The target is the flagellar protein FlgN from Erythrobacteraceae. Its site is a long, mostly helical surface, with hydrophobic patches at both ends and charged and polar side chains across the middle.

Target sequence: MSGDNTLADSLRQMLAVLETERQALAALDVDALTLSTRDKDALCVVLGSQGGDGLDPECRTLVAAARQKNEVNRKVRNLLAANVTARLDALTASPGTYADPQAQRI

The binder is a 69-residue minibinder with two helices, the second supplying most of the interface.

Starting sequence: SEEEAKKKVKEGKEKAKKIYEEKQEKFKKAGGDKGLDKRLNKFLYLLLVINAQNILLVYILSMLEKKLN

Co-folded model of the target and the binder:
Amino acid sequence: MSGDNTLADSLRQMLAVLETERQALAALDVDALTLSTRDKDALCVVLGSQGGDGLDPECRTLVAAARQKNEVNRKVRNLLAANVTARLDALTASPGTYADPQAQRI
Amino acid sequence: SEEEAKKKVKEGKEKAKKIYEEKQEKFKKAGGDKGLDKRLNKFLYLLLVINAQNILLVYILSMLEKKLN
């Protein structure tokens, strides 16, 4: 009945959030990504406040897995950020049919 | 150091918020209140937030790894 919030439990939750983040990134799912970033913030606070004194071989494995999943998501995020930025710039730079001649002067 | 990493992440999130607000104003001025433009801008904002979170998480995991080893 008591809630056990061990380091391993928090790491497993982080792994789940990182997987959700990966899927939301791949699907370009803004709503899912909004939720996963909030969950990730909360877990970062929890993990950052952990003492880590309970050495456990499972926790070593979980840390390594979280590091790998975080790195995968970083690479996916970087690729998407470049593509989305280019598309947004194109949308905001789409003036009328004929370009303003003044905008092309040196 | 841990405090410097946390400060940089906080500053990164604040910078991401400013960039989002600036792009939102540009969309409004360009007549881009269409749903797609707003969702793409929100998506970019979240990608910037995730970048800051990734940096913080690397630091946290490295600190945990040192304590477990």

All structures and outcomes here are computed predictions, untested by experiment. Each variant is built on the incumbent, the best design so far, and substitutions always refer to the binder.

The first variant is Asp37Ala+Phe43Tyr. In the second helix, Asp37 grazes target Leu88 and Leu91, while Phe43 sits among target Leu28, Val30, Leu33, Leu80 and Val84. Predicted affinity is about the same as that of the starting design, which stays. Ala37 rests against target Leu91, and Tyr43 hydrogen-bonds to the backbone of target Leu25. The hydroxyl's new bond may only repay the cost of taking it out of water.

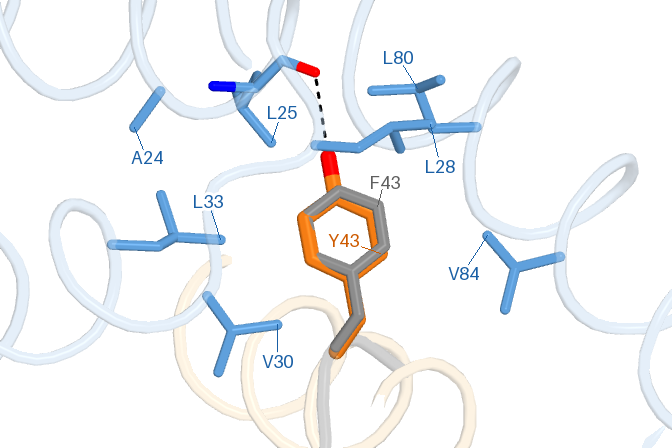
Phe43Tyr among target Leu25, Leu28, Val30 and Leu33, with the old side chain gray, the new one orange and target residues blue. Dashes in these pictures mark polar contacts in a single prediction; only those that persist from model to model count as bonds in the text.

In Asn51Glu+Lys67Tyr, the asparagine being replaced lies against target Arg77, and the lysine bonds to the backbone of target Gly51. The pair is predicted to leave complex formation essentially unaffected. Glu51 forms a salt bridge with target Arg77, while Tyr67 trades the hydrogen bond for contact with target Gly52, so gain and loss may cancel.

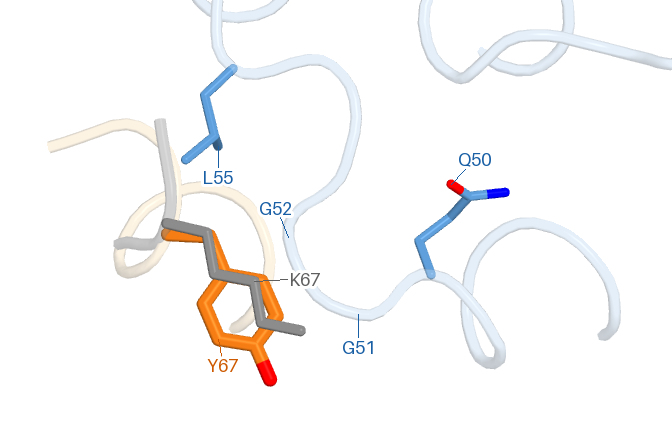
Lys67Tyr beside target Gly51 and Gly52.

Leu44Val+Gln53Tyr alters a leucine touching target Leu88 and a glutamine bonded to target Asp41 and the Thr37 backbone. In the model, this binder roughly matches the incumbent. Val44 hardly reaches the target, but Tyr53 lies along target Thr37 and Lys40 and keeps the Asp41 bond, perhaps compensating.

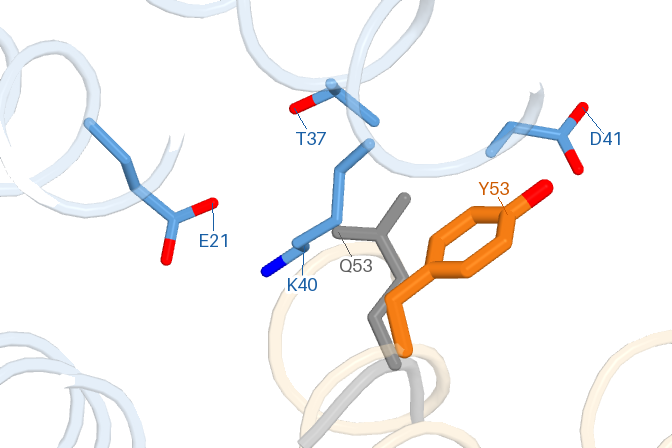
Gln53Tyr with target Thr37, Lys40 and Asp41.

Phe43Tyr+Ile50Met changes the ring in the hydrophobic patch around target Val30 and an isoleucine touching target Glu21, Leu33 and Arg77. This variant is a stronger predicted binder and becomes the incumbent. Tyr43 again bonds to the backbone of target Leu25, and Met50 extends to target Ser36 and Thr37. The flexible methionine may fit this surface more closely, though neither substitution is tested alone.

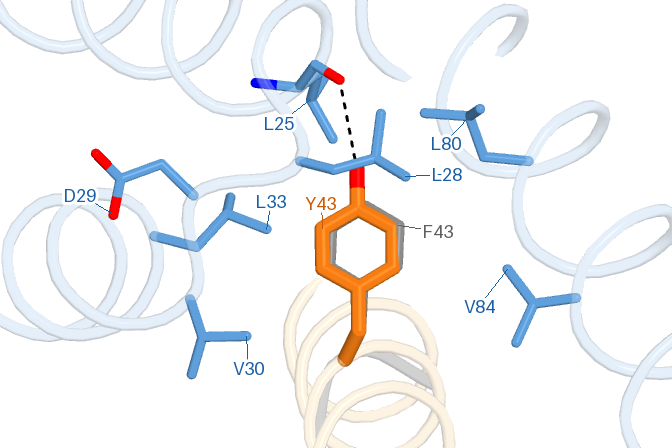
Phe43Tyr with target Leu25, Val30, Leu80 and Val84.

Next is Arg39Lys+Leu57Phe, where Arg39 touches target Val30 and Leu57 meets target Met14, Cys44 and Asn70. Computed affinity seems unchanged. Lys39 keeps its predecessor's contact, and Phe57 additionally reaches target Leu18 and Lys40. There appears to be room for a ring, without an evident reward for filling it.

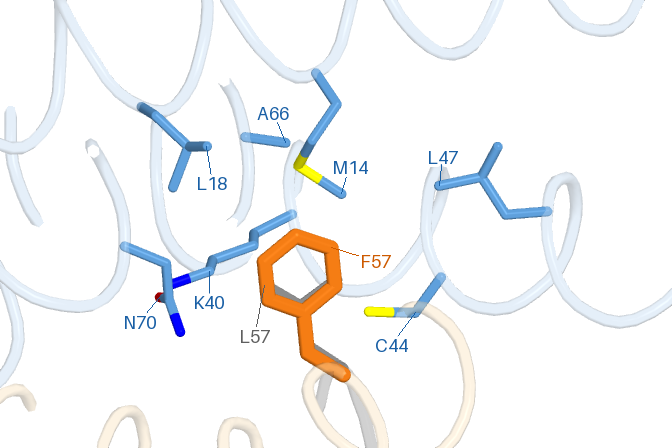
Leu57Phe among target Met14, Leu18, Cys44 and Asn70.

Leu36His+Met50Asp replaces a leucine just brushing target Arg87 and the methionine spanning target Glu21, Leu33, Thr37 and Arg77. Little effect on complex formation is predicted. His36 hydrogen-bonds to target Arg87, and Asp50 forms salt bridges with target Lys40 and Arg77. Repulsion from nearby target Glu21 may offset those gains.

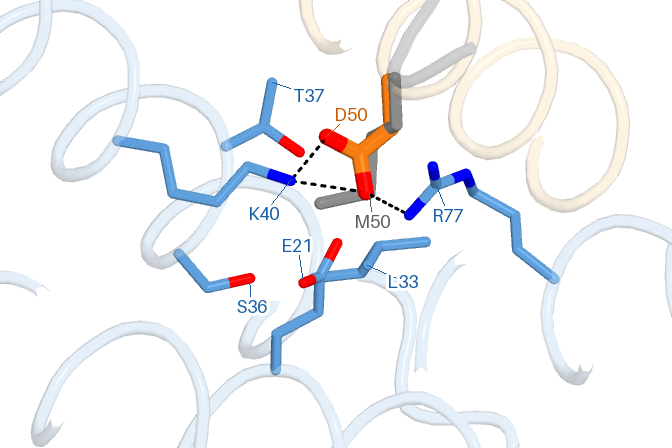
Met50Asp near target Glu21, Lys40 and Arg77.

Asn51Leu+Leu68Arg changes an asparagine bonded to target Arg77 and Asn78, and a leucine near the binder's C-terminus that nestles against target Leu55, Cys59 and Arg60. The modelled binder underperforms the incumbent by a wide margin. Leu51 touches target Arg77 without the side-chain hydrogen bonds, and Arg68 leaves the patch for target Gly54. Losing a hydrophobic anchor is a plausible cause, but the lost polar bonds may also matter.

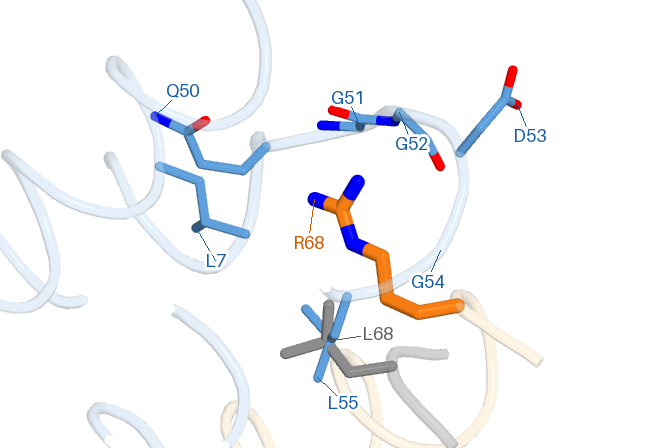
Leu68Arg near target Gly54 and Leu55.

In Asp37Met+Gln53Lys, the aspartate skims target Leu88 and Leu91, and the glutamine hydrogen-bonds to target Thr37, Lys40 and Asp41. Set against the incumbent, this variant is predicted to bind more strongly, and both substitutions are carried forward. Met37 lies against target Leu91, while Lys53 takes over the salt bridge to target Asp41 from binder Lys13. Either the nonpolar contact or the charge pairing could account for the gain.

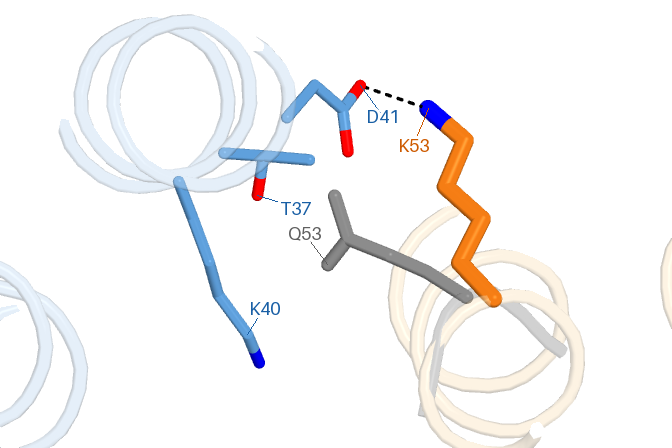
Gln53Lys with target Thr37, Lys40 and Asp41.

Leu44Val+Lys53Leu shortens a leucine now touching target Ala81 and replaces the lysine paired with target Asp41. Predicted affinity is far lower than the incumbent's. Val44 meets target Val84 and Leu88, and Leu53 lies against target Thr37 and Asp41 with no charge to offer. Since Leu44Val was tolerated in another pairing, the likelier cause is a nonpolar group covering a carboxylate that has lost its partner.

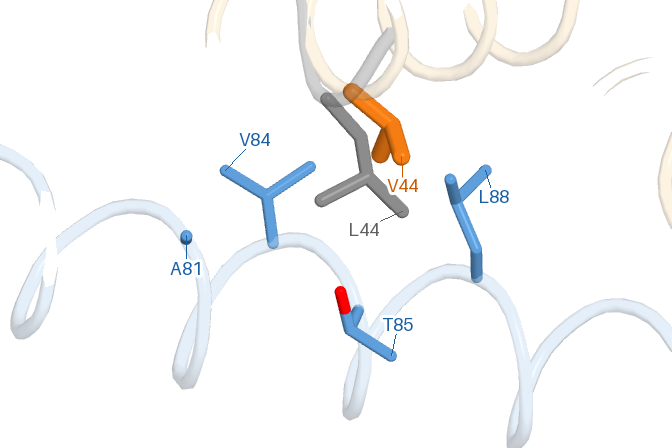
Leu44Val with target Ala81, Val84 and Leu88.

Met37Tyr+Leu61Val involves the methionine on target Leu91 and a leucine against target Ala66 and Arg67. Complex formation is expected to be about as favorable as before. Tyr37 covers target Leu88 as well as Leu91, whereas Val61 loses target Ala66. Extra packing at one end may balance less at the other.

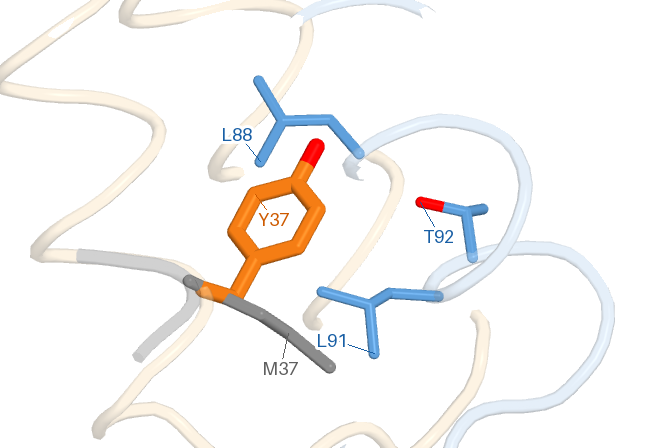
Met37Tyr beside target Leu88, Leu91 and Thr92.

Asn51Ser+Leu57Phe revisits the asparagine bonded to target Arg77 and Asn78 and the leucine on target Met14, Cys44 and Asn70. This binder is on a par with the incumbent in predicted binding. Ser51 keeps the bond to target Arg77, and Phe57 again adds target Leu18 and Lys40. A small polar residue may be enough at binder position 51.

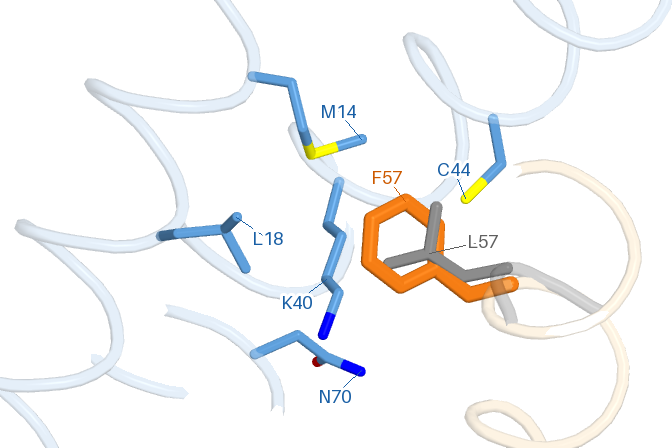
Leu57Phe with target Met14, Leu18 and Lys40.

Ala30Leu+Leu68Met changes an alanine in the binder's connecting loop, touching target Thr92, and the leucine on target Leu55, Cys59, Arg60 and Val63. The variant is computed to be a roughly equivalent binder. Leu30 adds target Pro95, and Met68 retains the patch apart from target Leu55, which suggests that another flexible hydrophobic chain can serve there.

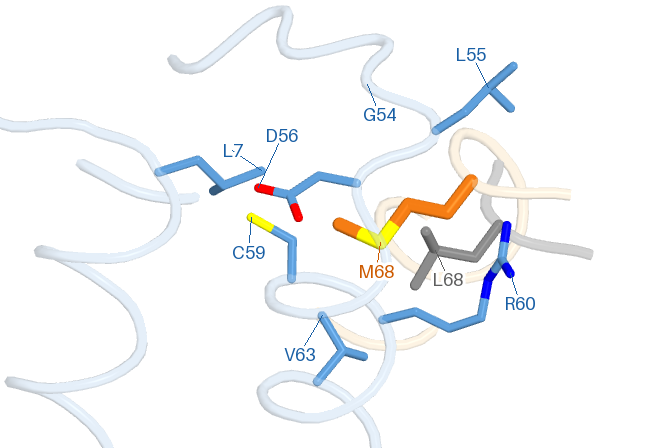
Leu68Met among target Leu55, Cys59, Arg60 and Val63.

In Leu40Glu+Asn54Asp, the leucine contacts target Val84, Arg87 and Leu88, and the asparagine bonds to target Asn70. Modelled affinity appears much the same. Glu40 pairs with target Arg87, and Asp54 with target Lys40, Arg74 and Arg77. These salt bridges may return no more than it costs to strip water from the charges.

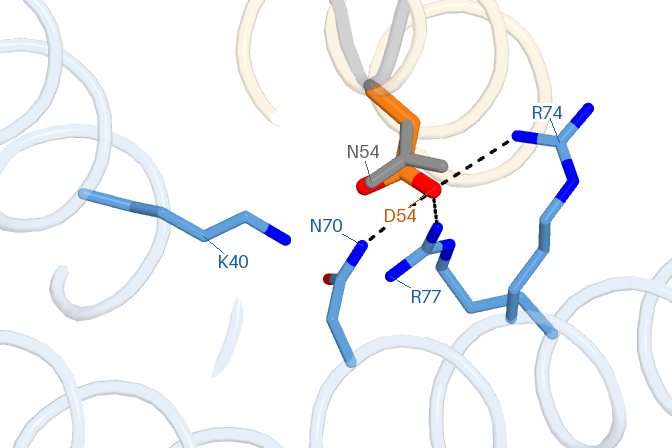
Asn54Asp with target Lys40, Asn70, Arg74 and Arg77.

Phe27Ile+Tyr43Phe replaces a first-helix ring lying on target Leu88 and Thr92 and removes the hydroxyl from the ring among target Leu28, Val30, Leu33 and Val84. The pair is predicted to favor complex formation, making this the new incumbent. Ile27 keeps target Leu88, which binder Lys23 now also touches, and Phe43 keeps the same neighbors. The contacts explain little, though a better fit for the first helix or an easier burial of phenylalanine is possible.

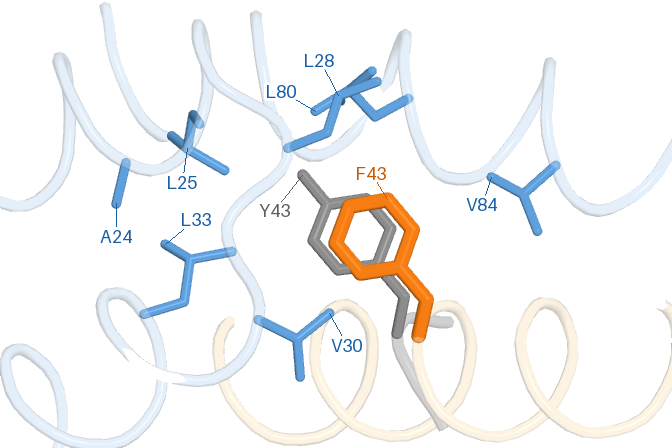
Tyr43Phe among target Leu28, Val30, Leu33 and Val84.

Leu36Ile+Glu65Tyr alters a leucine on target Leu91 and a glutamate salt-bridged to target Arg67. The modelled binder performs about as well as the incumbent. Ile36 draws back to a glancing contact, and Tyr65 lies over target Val63 and Arg67, where its packing may stand in for the salt bridge.

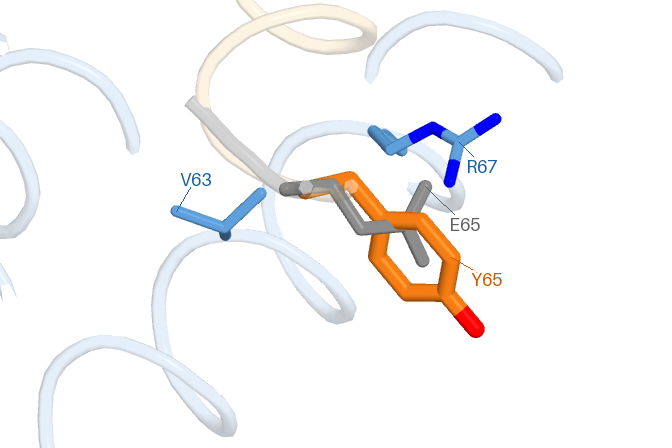
Glu65Tyr beside target Val63 and Arg67.

Met50Ile+Asn54Asp changes the methionine against target Glu21, Leu33 and Arg77 and the asparagine bonded to target Asn70. Set against the incumbent, it is a comparable predicted binder. Ile50 exchanges target Glu21 for Thr37, and Asp54 adds salt bridges to target Arg74 and Arg77. Again the added charge pairs bring no net benefit, possibly because of desolvation.

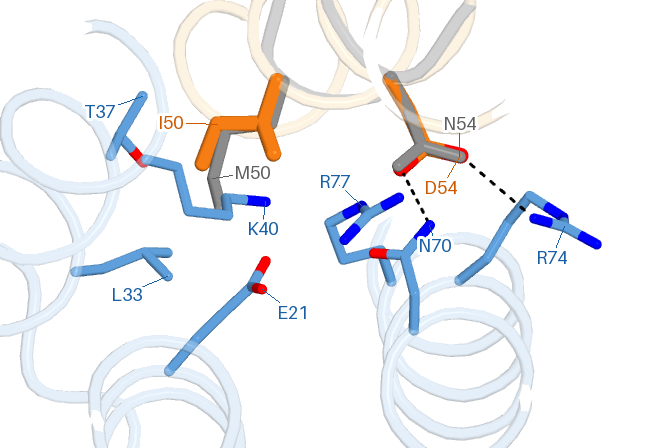
Met50Ile+Asn54Asp with target Leu33, Thr37, Asn70, Arg74 and Arg77.

Asn41Leu+Met50Ile combines the same methionine substitution with one at an asparagine touching target Leu88. Expected affinity stays about level. Leu41 keeps that contact, and Ile50 meets target Leu33, Thr37 and Arg77. Isoleucine and methionine seem largely interchangeable in this background.

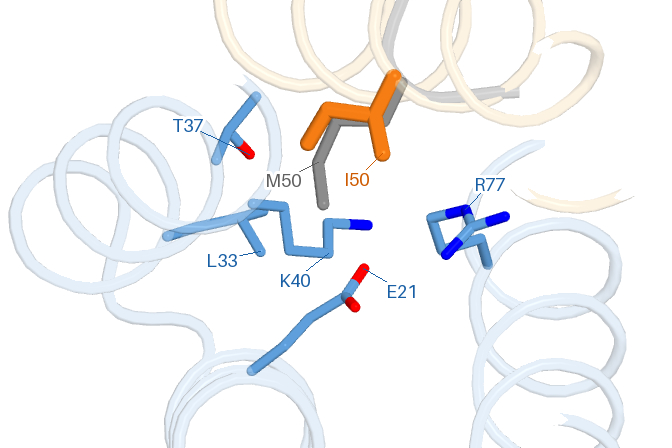
Met50Ile near target Glu21, Leu33, Thr37 and Arg77.

Gly31Trp+Leu68Tyr replaces a loop glycine lightly touching target Leu91, Ser94, Pro95 and Thr97, and the leucine on target Leu55, Cys59 and Arg60. It is predicted to disfavor complex formation strongly. Trp31 bonds to the backbone of target Leu91 and contacts target Pro95 and Tyr98, but binder Lys23 and Ile27 lose target Leu88, and binder Leu36 loses target Leu91. Tyr68 no longer touches target Cys59. Either bulky ring may be disturbing the fit at its end of the interface.

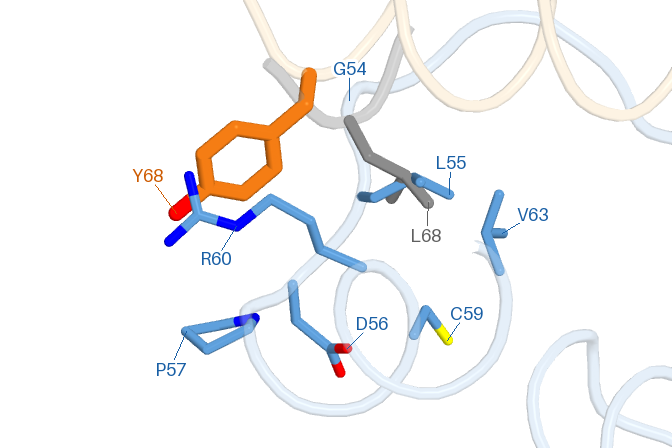
Leu68Tyr with target Leu55, Cys59 and Arg60.

The best design overall is the starting binder with Phe27Ile+Asp37Met+Ile50Met+Gln53Lys, position 43 having returned to phenylalanine. It is predicted to bind far better than the start, and its interface is modelled with confidence.

Final sequence: SEEEAKKKVKEGKEKAKKIYEEKQEKIKKAGGDKGLMKRLNKFLYLLLVMNAKNILLVYILSMLEKKLN

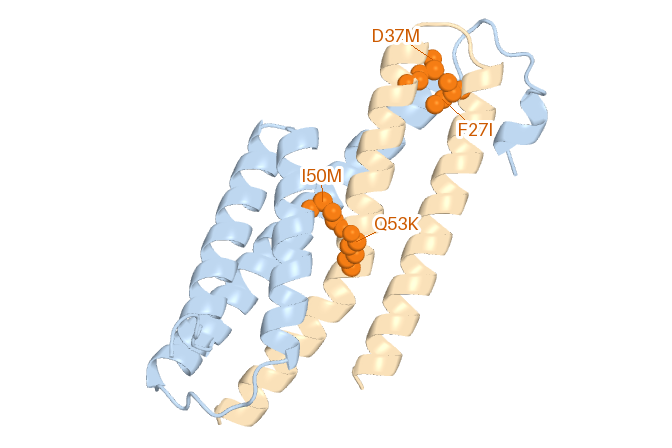
The final complex, with the target pale blue, the binder pale orange and side chains that differ from the start as orange spheres.

The predictions favor a long helix with hydrophobic anchors at both ends and polar partners between them, although paired substitutions leave individual contributions uncertain. At one end, binder Phe43 fills the patch of target Leu28, Val30, Leu33 and Val84, while nonpolar side chains at binder positions 27, 36 and 37 cover target Leu88 and Leu91. Toward the other, binder Leu57, Ile60, Leu61 and Leu64 form a hydrophobic stripe ending at position 68, where leucine or methionine suits the surface around target Cys59. In the middle, the favored binder has lysine at 53 for target Asp41, methionine or isoleucine at 50 (aspartate is also tolerated), and polar residues at 51 and 54 facing target Arg77 and Asn70.

The substitutions to avoid are those found in the large predicted losses: leucine at binder position 51 or 53, arginine or tyrosine at 68, and tryptophan at 31. Extra salt bridges and larger rings elsewhere mostly leave predicted binding unchanged, so added contacts are not enough to make a better design.